Biochemist: The target is nucleoside 2-deoxyribosyltransferase from Flavobacteriaceae: MILKGFKEKSNKKYINKCTKSRVLVSNNAVIKTIGVLVDSQQFSDLEWINQLAKSLKVNANNLKILSLFNNKKEGIALFGNTFSEKDLGWKGHLKSQTAKDFIAINFDLLINLYETDALALQLVTAATNAQFKVGIYNARQDINDLIIETKLVDKSIFKTELIKYLNILNKISNE

The starting nanobody, numbered sequentially, is: EVQLVESGGGLVQAGGSLRLSCVASGITIEYRLLAWYRQPPGNERDWVATILRRILQYADSVKGRFTVSRDNAKNTLYLQMNSLEPEDTATYYCWDAKLDIWGQGTLVTVSS

Folding the sequences together gives this model.
């Protein structure tokens, strides 16, 4: 209990450090690579994510999904790349190579499809090398660049609003 | 009620500088997508610059000469315009993407 509290505090400090170290970006580049971060307990609709990437003119090969998956007793991960809260070490350390590989990708867009305040998801959001980070309802504003205030049950509205903002930012390919 | 109020326009000679302000009320600008547009006399509104958190974008015609910024404590968006040209003559507007609202505009006239 006491060690868990100090561990959480060390990771919250690391998240704040990541947020403060991000610099201004003057970039008109269209989105070619997308990362999606989900909580398996809240969201399982892989086909919806695939269709979203298609709507953004991004090839499936350039879409990566990382899923928080804590419930190993139920046995089925619908997303290929998973990590758990147990993979969270001290001061921002991640024990999962899958999570380390994800955060090292230089995504053009990271979509944070989680409503929970799970520290592991917030840490991955903050640490991921992405040029543009988008969150949903209940997201931390300081670790995202844009928050679209929609719940996961309203994912069609989220998609519409995301496309609107990306069009305003000239980040969708015209082909 | 949400309002955007531009100021700082005026007459300036070519090569000069001017700083426009857009004061927001009823919203907090820090996490908003905000933009500057301009409308030259007799023409349509043209996009000038956009700011969203750490992301800055500029139209090619102003890149390197104009800088968009914000002061969160004053809830104010700025447009610093340097090396002004007669073609920069326009009414300048600030815009909030979420609510699709515009300010009243401020006139900038650049003389030869």
């Amino acid at each position: 209990m006491i060690l868990k509290g100090f561990k959480e505090k060390s990771n919250k400090k690391y998240i704040n450090k990541c947020t403060k170290s991000r610099v201004l970006v003057s970039n008109n580049a269209v989105i070619k690579t997308i990362g999606v971060l989900v909580d398996s307990q809240q969201f399982s609709d892989l086909e919806w994510i695939n269709q979203l990437a298609k709507s953004l003119k991004v090839n499936a090969n350039n879409l990566k999904i990382l899923s928080l998956f804590n419930n190993k007793k139920e046995g089925i991960a619908l997303f290929g790349n998973t990590f758990s809260e147990k993979d969270l070490g001290w001061k921002g350390h991640l024990k999962s190579q899958t999570a380390k590989d994800f955060i090292a990708i230089n995504f053009d867009l990271l979509i944070n499809l989680y409503e929970t305040d799970a520290l592991a998801l917030q840490l991955v959001t903050a640490a991921t090398n992405a040029q543009f980070k988008v969150g949903i309802y209940n997201a931390r504003q300081d670790i995202n660049d844009l928050i679209i205030e929609t719940k996961l049950v309203d994912k069609s509205i989220f998609k519409t609003e995301l496309i609107k903002y990306l069009n305003i930012l000239n980040k969708i390919s015209n082909e | 009620e949400v309002q955007l109020v531009e100021s700082g326009g005026g007459l300036v000679q070519a090569g000069g500088s001017l700083r426009l302000s857009c004061v927001a009320s009823g919203i907090t600008i820090e996490y908003r997508l905000l933009a500057w547009y301009r409308q030259p006399p007799g023409n349509e509104r043209d996009w000038v610059a956009t700011i969203l958190r750490r992301i800055l974008q500029y139209a090619d015609s102003v890149k390197g000469r104009f800088t968009v910024s914000r002061d969160n404590a004053k809830n104010t968006l700025y447009l610093q315009m340097n090396s002004l040209e007669p073609e920069d003559t326009a009414t300048y507007y600030c815009w909030d993407a979420k609510l699709d609202i515009w300010g009243q505009g401020t006139l900038v006239t650049v003389s030869s």

Structural biologist: All the structures and outcomes we discuss are computed predictions, untested by experiment.

Biochemist: What happens with L33->V in CDR1 and R53->Y in CDR2?

Structural biologist: L33 rests on target Y165, I168 and L169, while R53 hydrogen-bonds to the target backbone at Q141 and N144. Computed binding goes down, so the start remains our reference. Valine reaches only Y165, and tyrosine touches Q141 without those bonds. Either loss could be responsible.

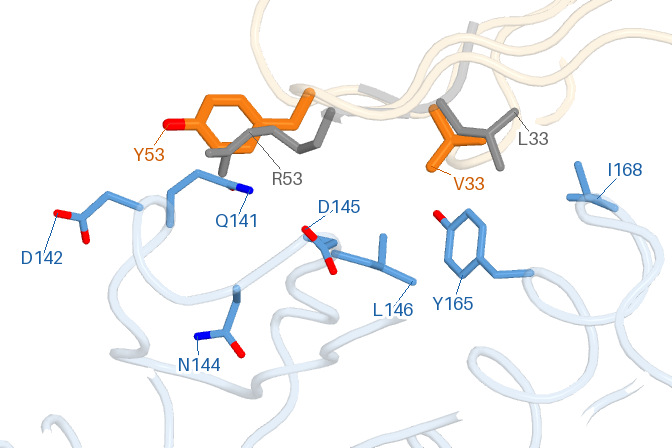
L33->V and R53->Y, with old side chains gray, new ones orange, and target residues, including Q141 and Y165, blue. Each close-up shows one of several predicted models, with close polar atoms joined by dashes; the text goes by what most predictions agree on, which may be fewer bonds.

Biochemist: And I55->E with L56->P, both in CDR2?

Structural biologist: I55 touches target F132; L56 touches target L24 and pairs backbones with V25. The predicted effect is strongly negative. No reliable pose emerges, so I can only infer that a charge beside F132, or proline's missing backbone NH, disrupts the fit.

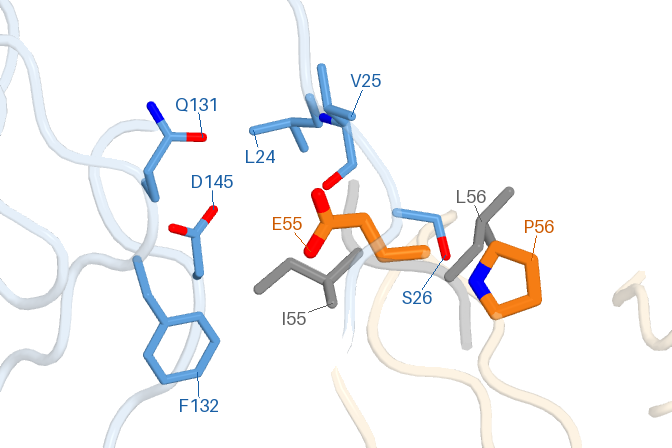
I55->E and L56->P with target L24, V25 and F132.

Biochemist: What about R54->V in CDR2 with A97->E in CDR3?

Structural biologist: R54 lies along target R22 to V25 and forms a salt bridge with D145, while A97 grazes target K164, Y165 and I168. Computed binding is essentially unchanged, and the reference stays. Valine keeps the backbone bond to V25, shedding both the bridge and the like charge beside R22. Glutamate pairs with K164 and hydrogen-bonds to Y165. Gains and losses may cancel.

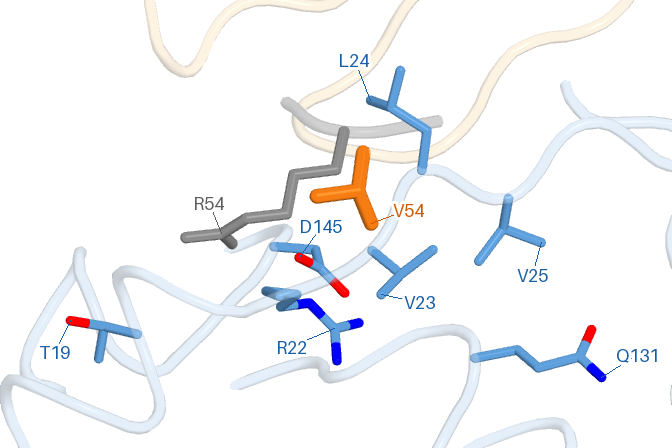
R54->V with target R22, L24, V25 and D145.

Biochemist: Suppose L33->A is combined with A97->G.

Structural biologist: Both original residues face the target helix carrying Y165 and I168, with L33 making the firmer contact. This variant is much less likely to bind, by the model. Alanine retains only Y165, glycine's backbone bonds to target K164, and binder R54 loses its salt bridge. Both shortenings at 33 accompany a decline, suggesting that leucine's reach matters, though neither occurs alone.

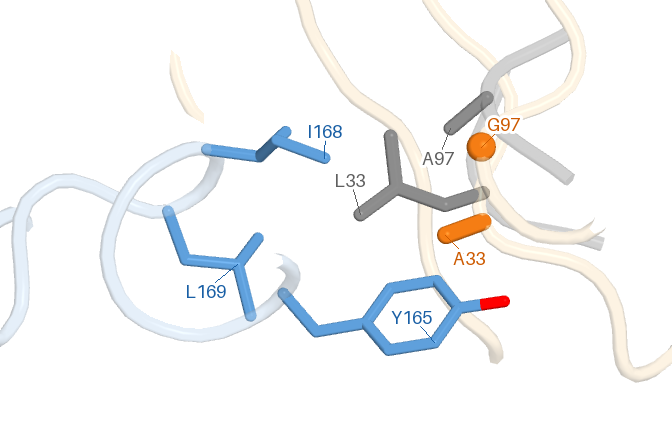
L33->A and A97->G with target Y165, I168 and L169.

Biochemist: How do R53->K and A97->M fare?

Structural biologist: R53 holds the backbone of target Q141 and N144, and A97 hardly reaches the helix. The predicted effect is about neutral, so neither is kept. Lysine preserves those hydrogen bonds. Methionine lies against target K164, Y165 and I168, but binder W95 loses I168, perhaps just exchanging one contact for another.

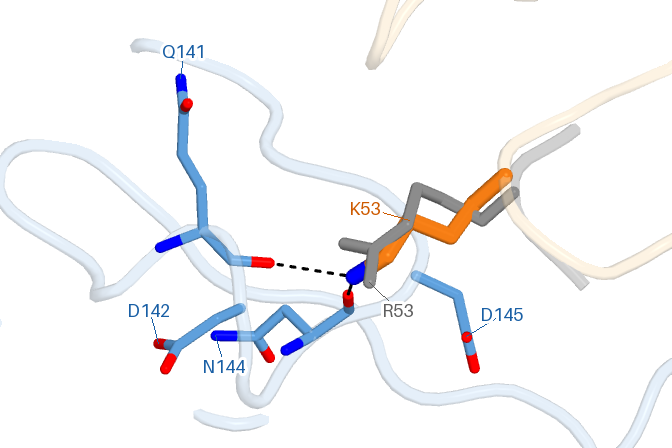
R53->K with target Q141, N144 and D145.

Biochemist: What does L99->D do alone?

Structural biologist: L99, in CDR3, has no consistent contact with the target. Computed binding stays about level, and we keep the reference. Aspartate finds no partner either, which probably explains the indifference.

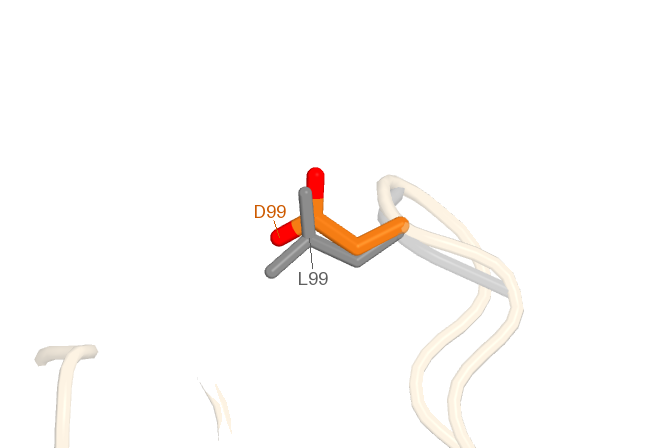
L99->D, with no target residue near enough to draw.

Biochemist: And Q57->G in CDR2 with W95->L in CDR3?

Structural biologist: Q57 hydrogen-bonds to target N28 and the backbone of L169; W95 leans on target I168. The variant underperforms badly in silico. Both new residues only skim the target, and binder R54 loses its salt bridge. Binder W47 and T50 pick up contacts, apparently too little to compensate.

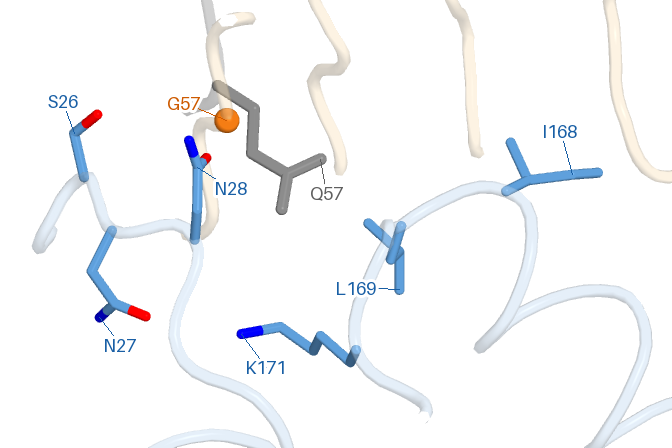
Q57->G with target N27, N28 and L169.

Biochemist: What comes of R54->Y with L56->A?

Structural biologist: R54 and L56 both touch target L24 and make backbone hydrogen bonds with V25. The predicted effect is negative. Tyrosine keeps only L24, and alanine's backbone bonds to target S26 instead. A looser hold on this loop may be the cause.

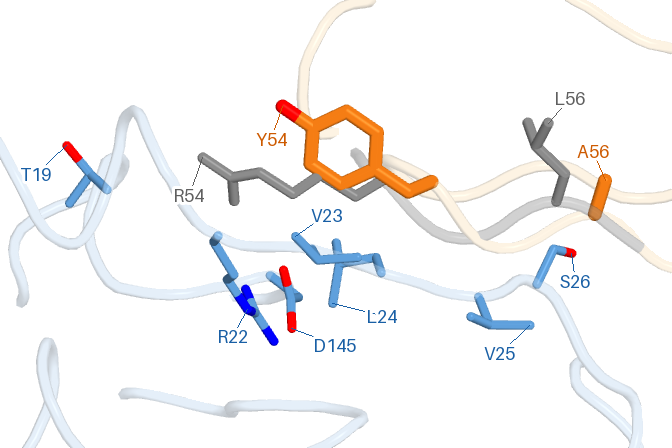
R54->Y and L56->A with target L24, V25 and S26.

Biochemist: How about Q57->T by itself?

Structural biologist: Glutamine spans the gap between target N28 and L169. Computed binding goes down. Threonine merely brushes them and makes neither hydrogen bond, so it is probably too short for this site.

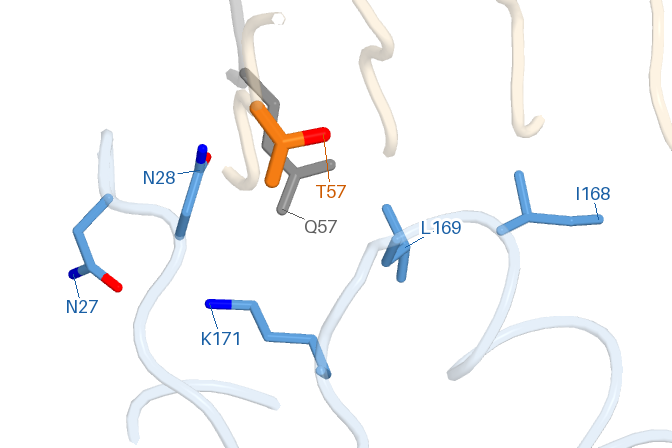
Q57->T with target N28, L169 and K171.

Biochemist: And R54->H together with L56->I?

Structural biologist: The originals again supply the backbone pairing with target V25. This variant performs about like the reference in silico and is not kept. Both new residues bond through their backbones to target S26, and histidine also bonds to the backbone of target Q131. The loop seems to accept more than one arrangement.

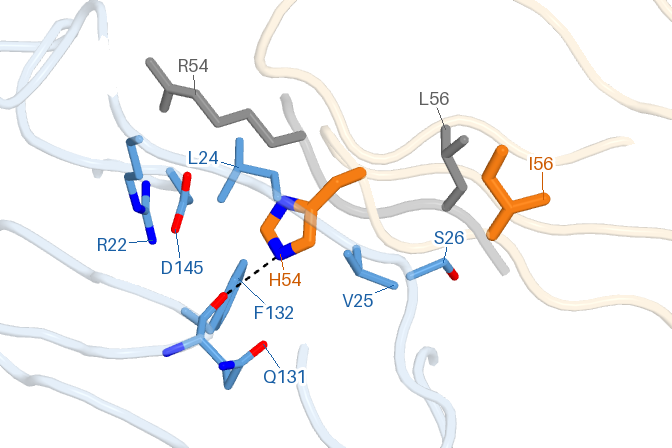
R54->H and L56->I with target L24, S26 and Q131.

Biochemist: What follows from L56->N with A97->Y?

Structural biologist: L56 holds target L24 and V25, while A97 scarcely meets the helix. Computed binding goes up, making this the new reference. Tyrosine lies against target Y165 and I168 and hydrogen-bonds to E161, whereas asparagine makes little contact. The pose shifts: binder L52 gains target L169, and binder R53 trades its backbone partners for a salt bridge with target D145, also nearing R22. Tyrosine's combination of packing and polar reach is a plausible cause, but the replacements are not tested separately.

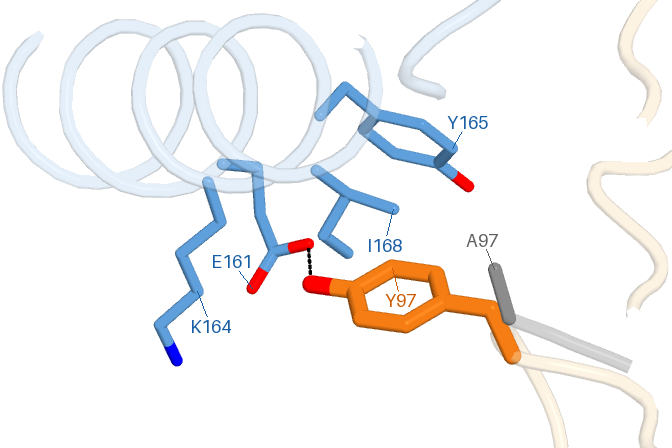
A97->Y with target E161, Y165 and I168.

Biochemist: From there, what about Y31->T in CDR1 with Q57->Y?

Structural biologist: Binder Y31 rests on target Q141 and D145, and Q57 now hydrogen-bonds to target N170 and the L169 backbone. By the model, the variant is far less likely to bind. Threonine hardly reaches Q141, and tyrosine touches target N27 and L169 without those bonds. The pose moves and binder R53 loses its salt bridge; either replacement might be responsible.

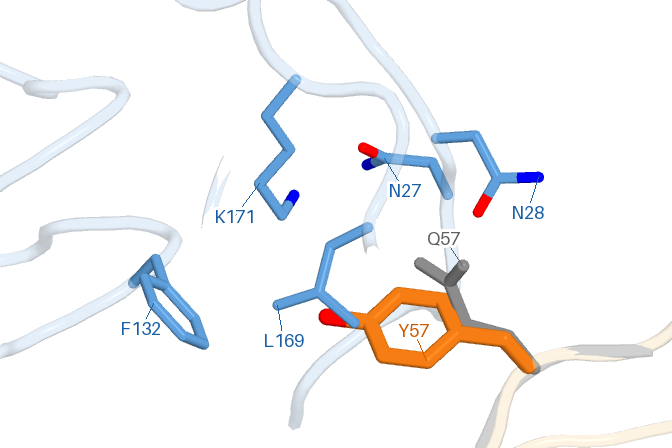
Q57->Y with target N27 and L169, the old binder overlaid on the new pose.

Biochemist: And Y31->V alone?

Structural biologist: That removes the same ring from target Q141 and D145. Computed binding goes down sharply. Valine touches only Q141, the pose shifts, and binder R53 loses its bridge while L52 leaves target L169. I infer that tyrosine's bulk helps set the orientation that supports those contacts.

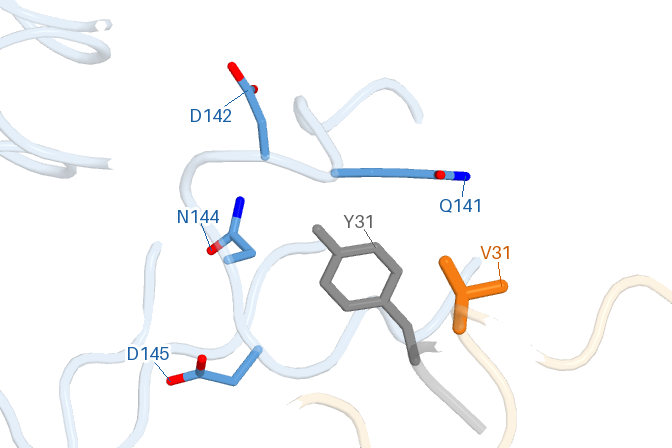
Y31->V with target Q141 and D145.

Biochemist: What do I55->L and K98->Q do?

Structural biologist: I55 now sits against target F132 and L169; K98, in CDR3, just grazes target Y165. The predicted effect is strongly negative. Leucine keeps L169 but exchanges F132 for target S26, and binder R53 again loses its bridge. Glutamine remains peripheral. Leaving F132 is a likely cost, although removing lysine's charge could contribute.

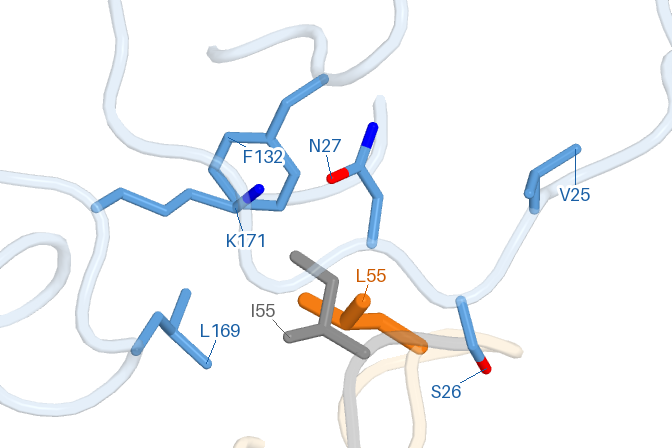
I55->L with target S26, F132 and L169.

Biochemist: How does T50->Y with I55->W turn out?

Structural biologist: T50, in CDR2, only skims target I168 and L169, near where I55 meets F132 and L169. The variant outperforms the reference in silico and takes its place. Tyrosine settles on I168, while tryptophan keeps F132 and L169 and extends to target L166 and K171. The larger rings probably cover this mostly hydrophobic surface more fully, though I cannot divide the credit.

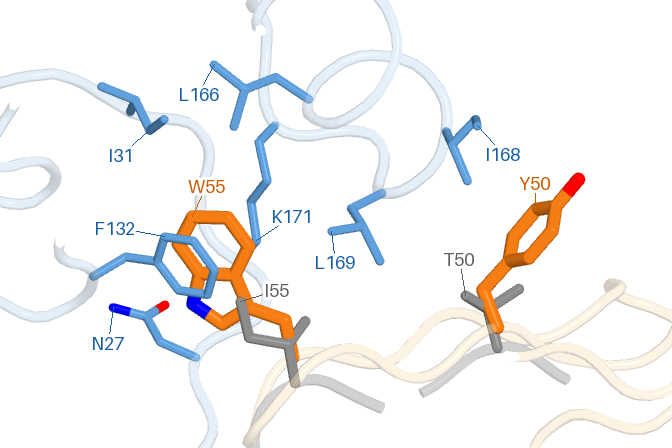
T50->Y and I55->W with target F132, L166, I168 and L169.

Biochemist: What about R53->H with W55->H?

Structural biologist: R53 touches target F132 and pairs with D145, and W55 stretches from target F132 to K171. Computed binding goes down steeply. H53 offers D145 a hydrogen bond in place of the salt bridge. H55 keeps F132 but turns toward target Q131 and D145, abandoning L166, L169 and K171. Lost charge pairing and reduced hydrophobic coverage could both matter.

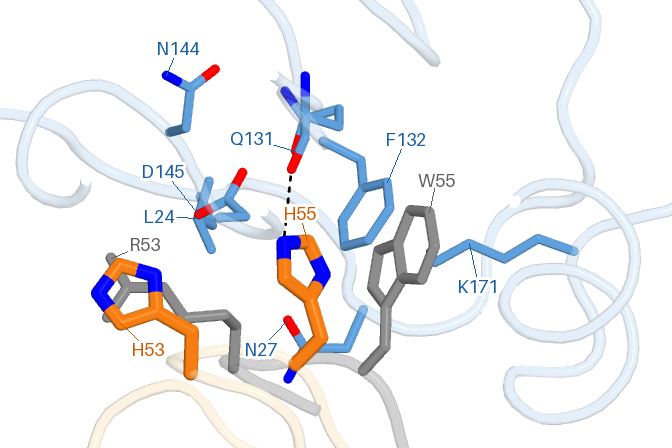
R53->H and W55->H with target Q131, F132 and D145.

Biochemist: And W55->I with Y97->M?

Structural biologist: W55 covers the target patch around F132 and L169, while Y97 lies on the helix and bonds to target E161. This variant underperforms by a wide margin in silico. Isoleucine touches only target N27 and F132. Methionine still lies along the helix but lacks the E161 bond. Binder Y50 remains, so it apparently cannot make up for losing both rings.

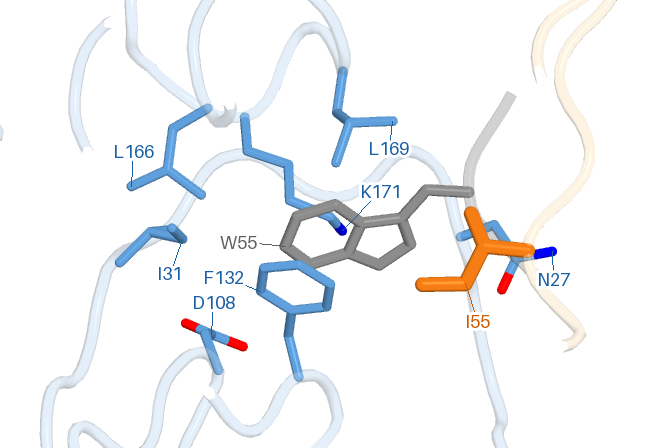
W55->I with target N27, F132, L166 and L169.

Biochemist: What happens with Q57->H?

Structural biologist: Q57 touches target L169 and N170 and hydrogen-bonds to the L169 backbone. The predicted effect is positive, and histidine is kept. It touches both residues without that bond, while binder L52 gains target Y165 and binder W55 gains target I31. Its own contacts don't explain the improvement, but it may let its neighbours fit more closely. Size and shape seem more important here than the hydrogen bond.

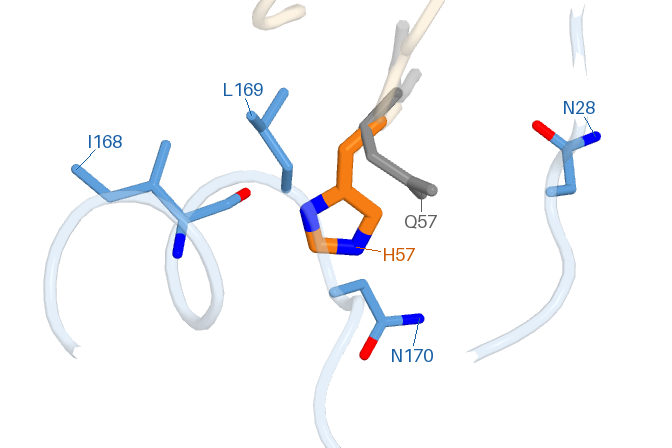
Q57->H with target N28, L169 and N170.

Biochemist: Which design is best overall?

Structural biologist: The one carrying T50->Y, I55->W, L56->N, Q57->H and A97->Y. By the model, it is far more likely to bind than the start, and its interface is confidently predicted. Its sequence is: EVQLVESGGGLVQAGGSLRLSCVASGITIEYRLLAWYRQPPGNERDWVAYILRRWNHYADSVKGRFTVSRDNAKNTLYLQMNSLEPEDTATYYCWDYKLDIWGQGTLVTVSS

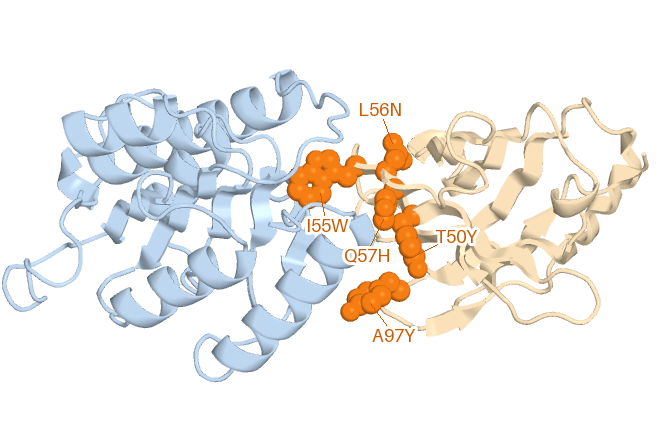
The whole final complex, with the target pale blue, the binder pale orange and side chains differing from the start as orange spheres.

Biochemist: So what does this target want from a binder?

Structural biologist: The predictions favor broad coverage of target F132 and the helix bearing Y165, L166, I168 and L169. The binder supplies it with leucines at 33 and 52, tryptophan at 55, and tyrosines at 50 and 97, the latter also reaching target E161. Around target Q141 and D145, they favor tyrosine at binder position 31 and a long, positively charged residue at 53. At 57, histidine does best among the residues tried. Binder positions 54 and 56 accept some changes, and 99 tolerates aspartate.

The predictions argue against shortening binder residues 31, 33 or 57. They also disfavor variants with tyrosine or histidine at 53, a smaller or charged residue at 55, proline at 56, tyrosine at 57 or leucine at 95, although those warnings, like the one for 33, rest on paired replacements.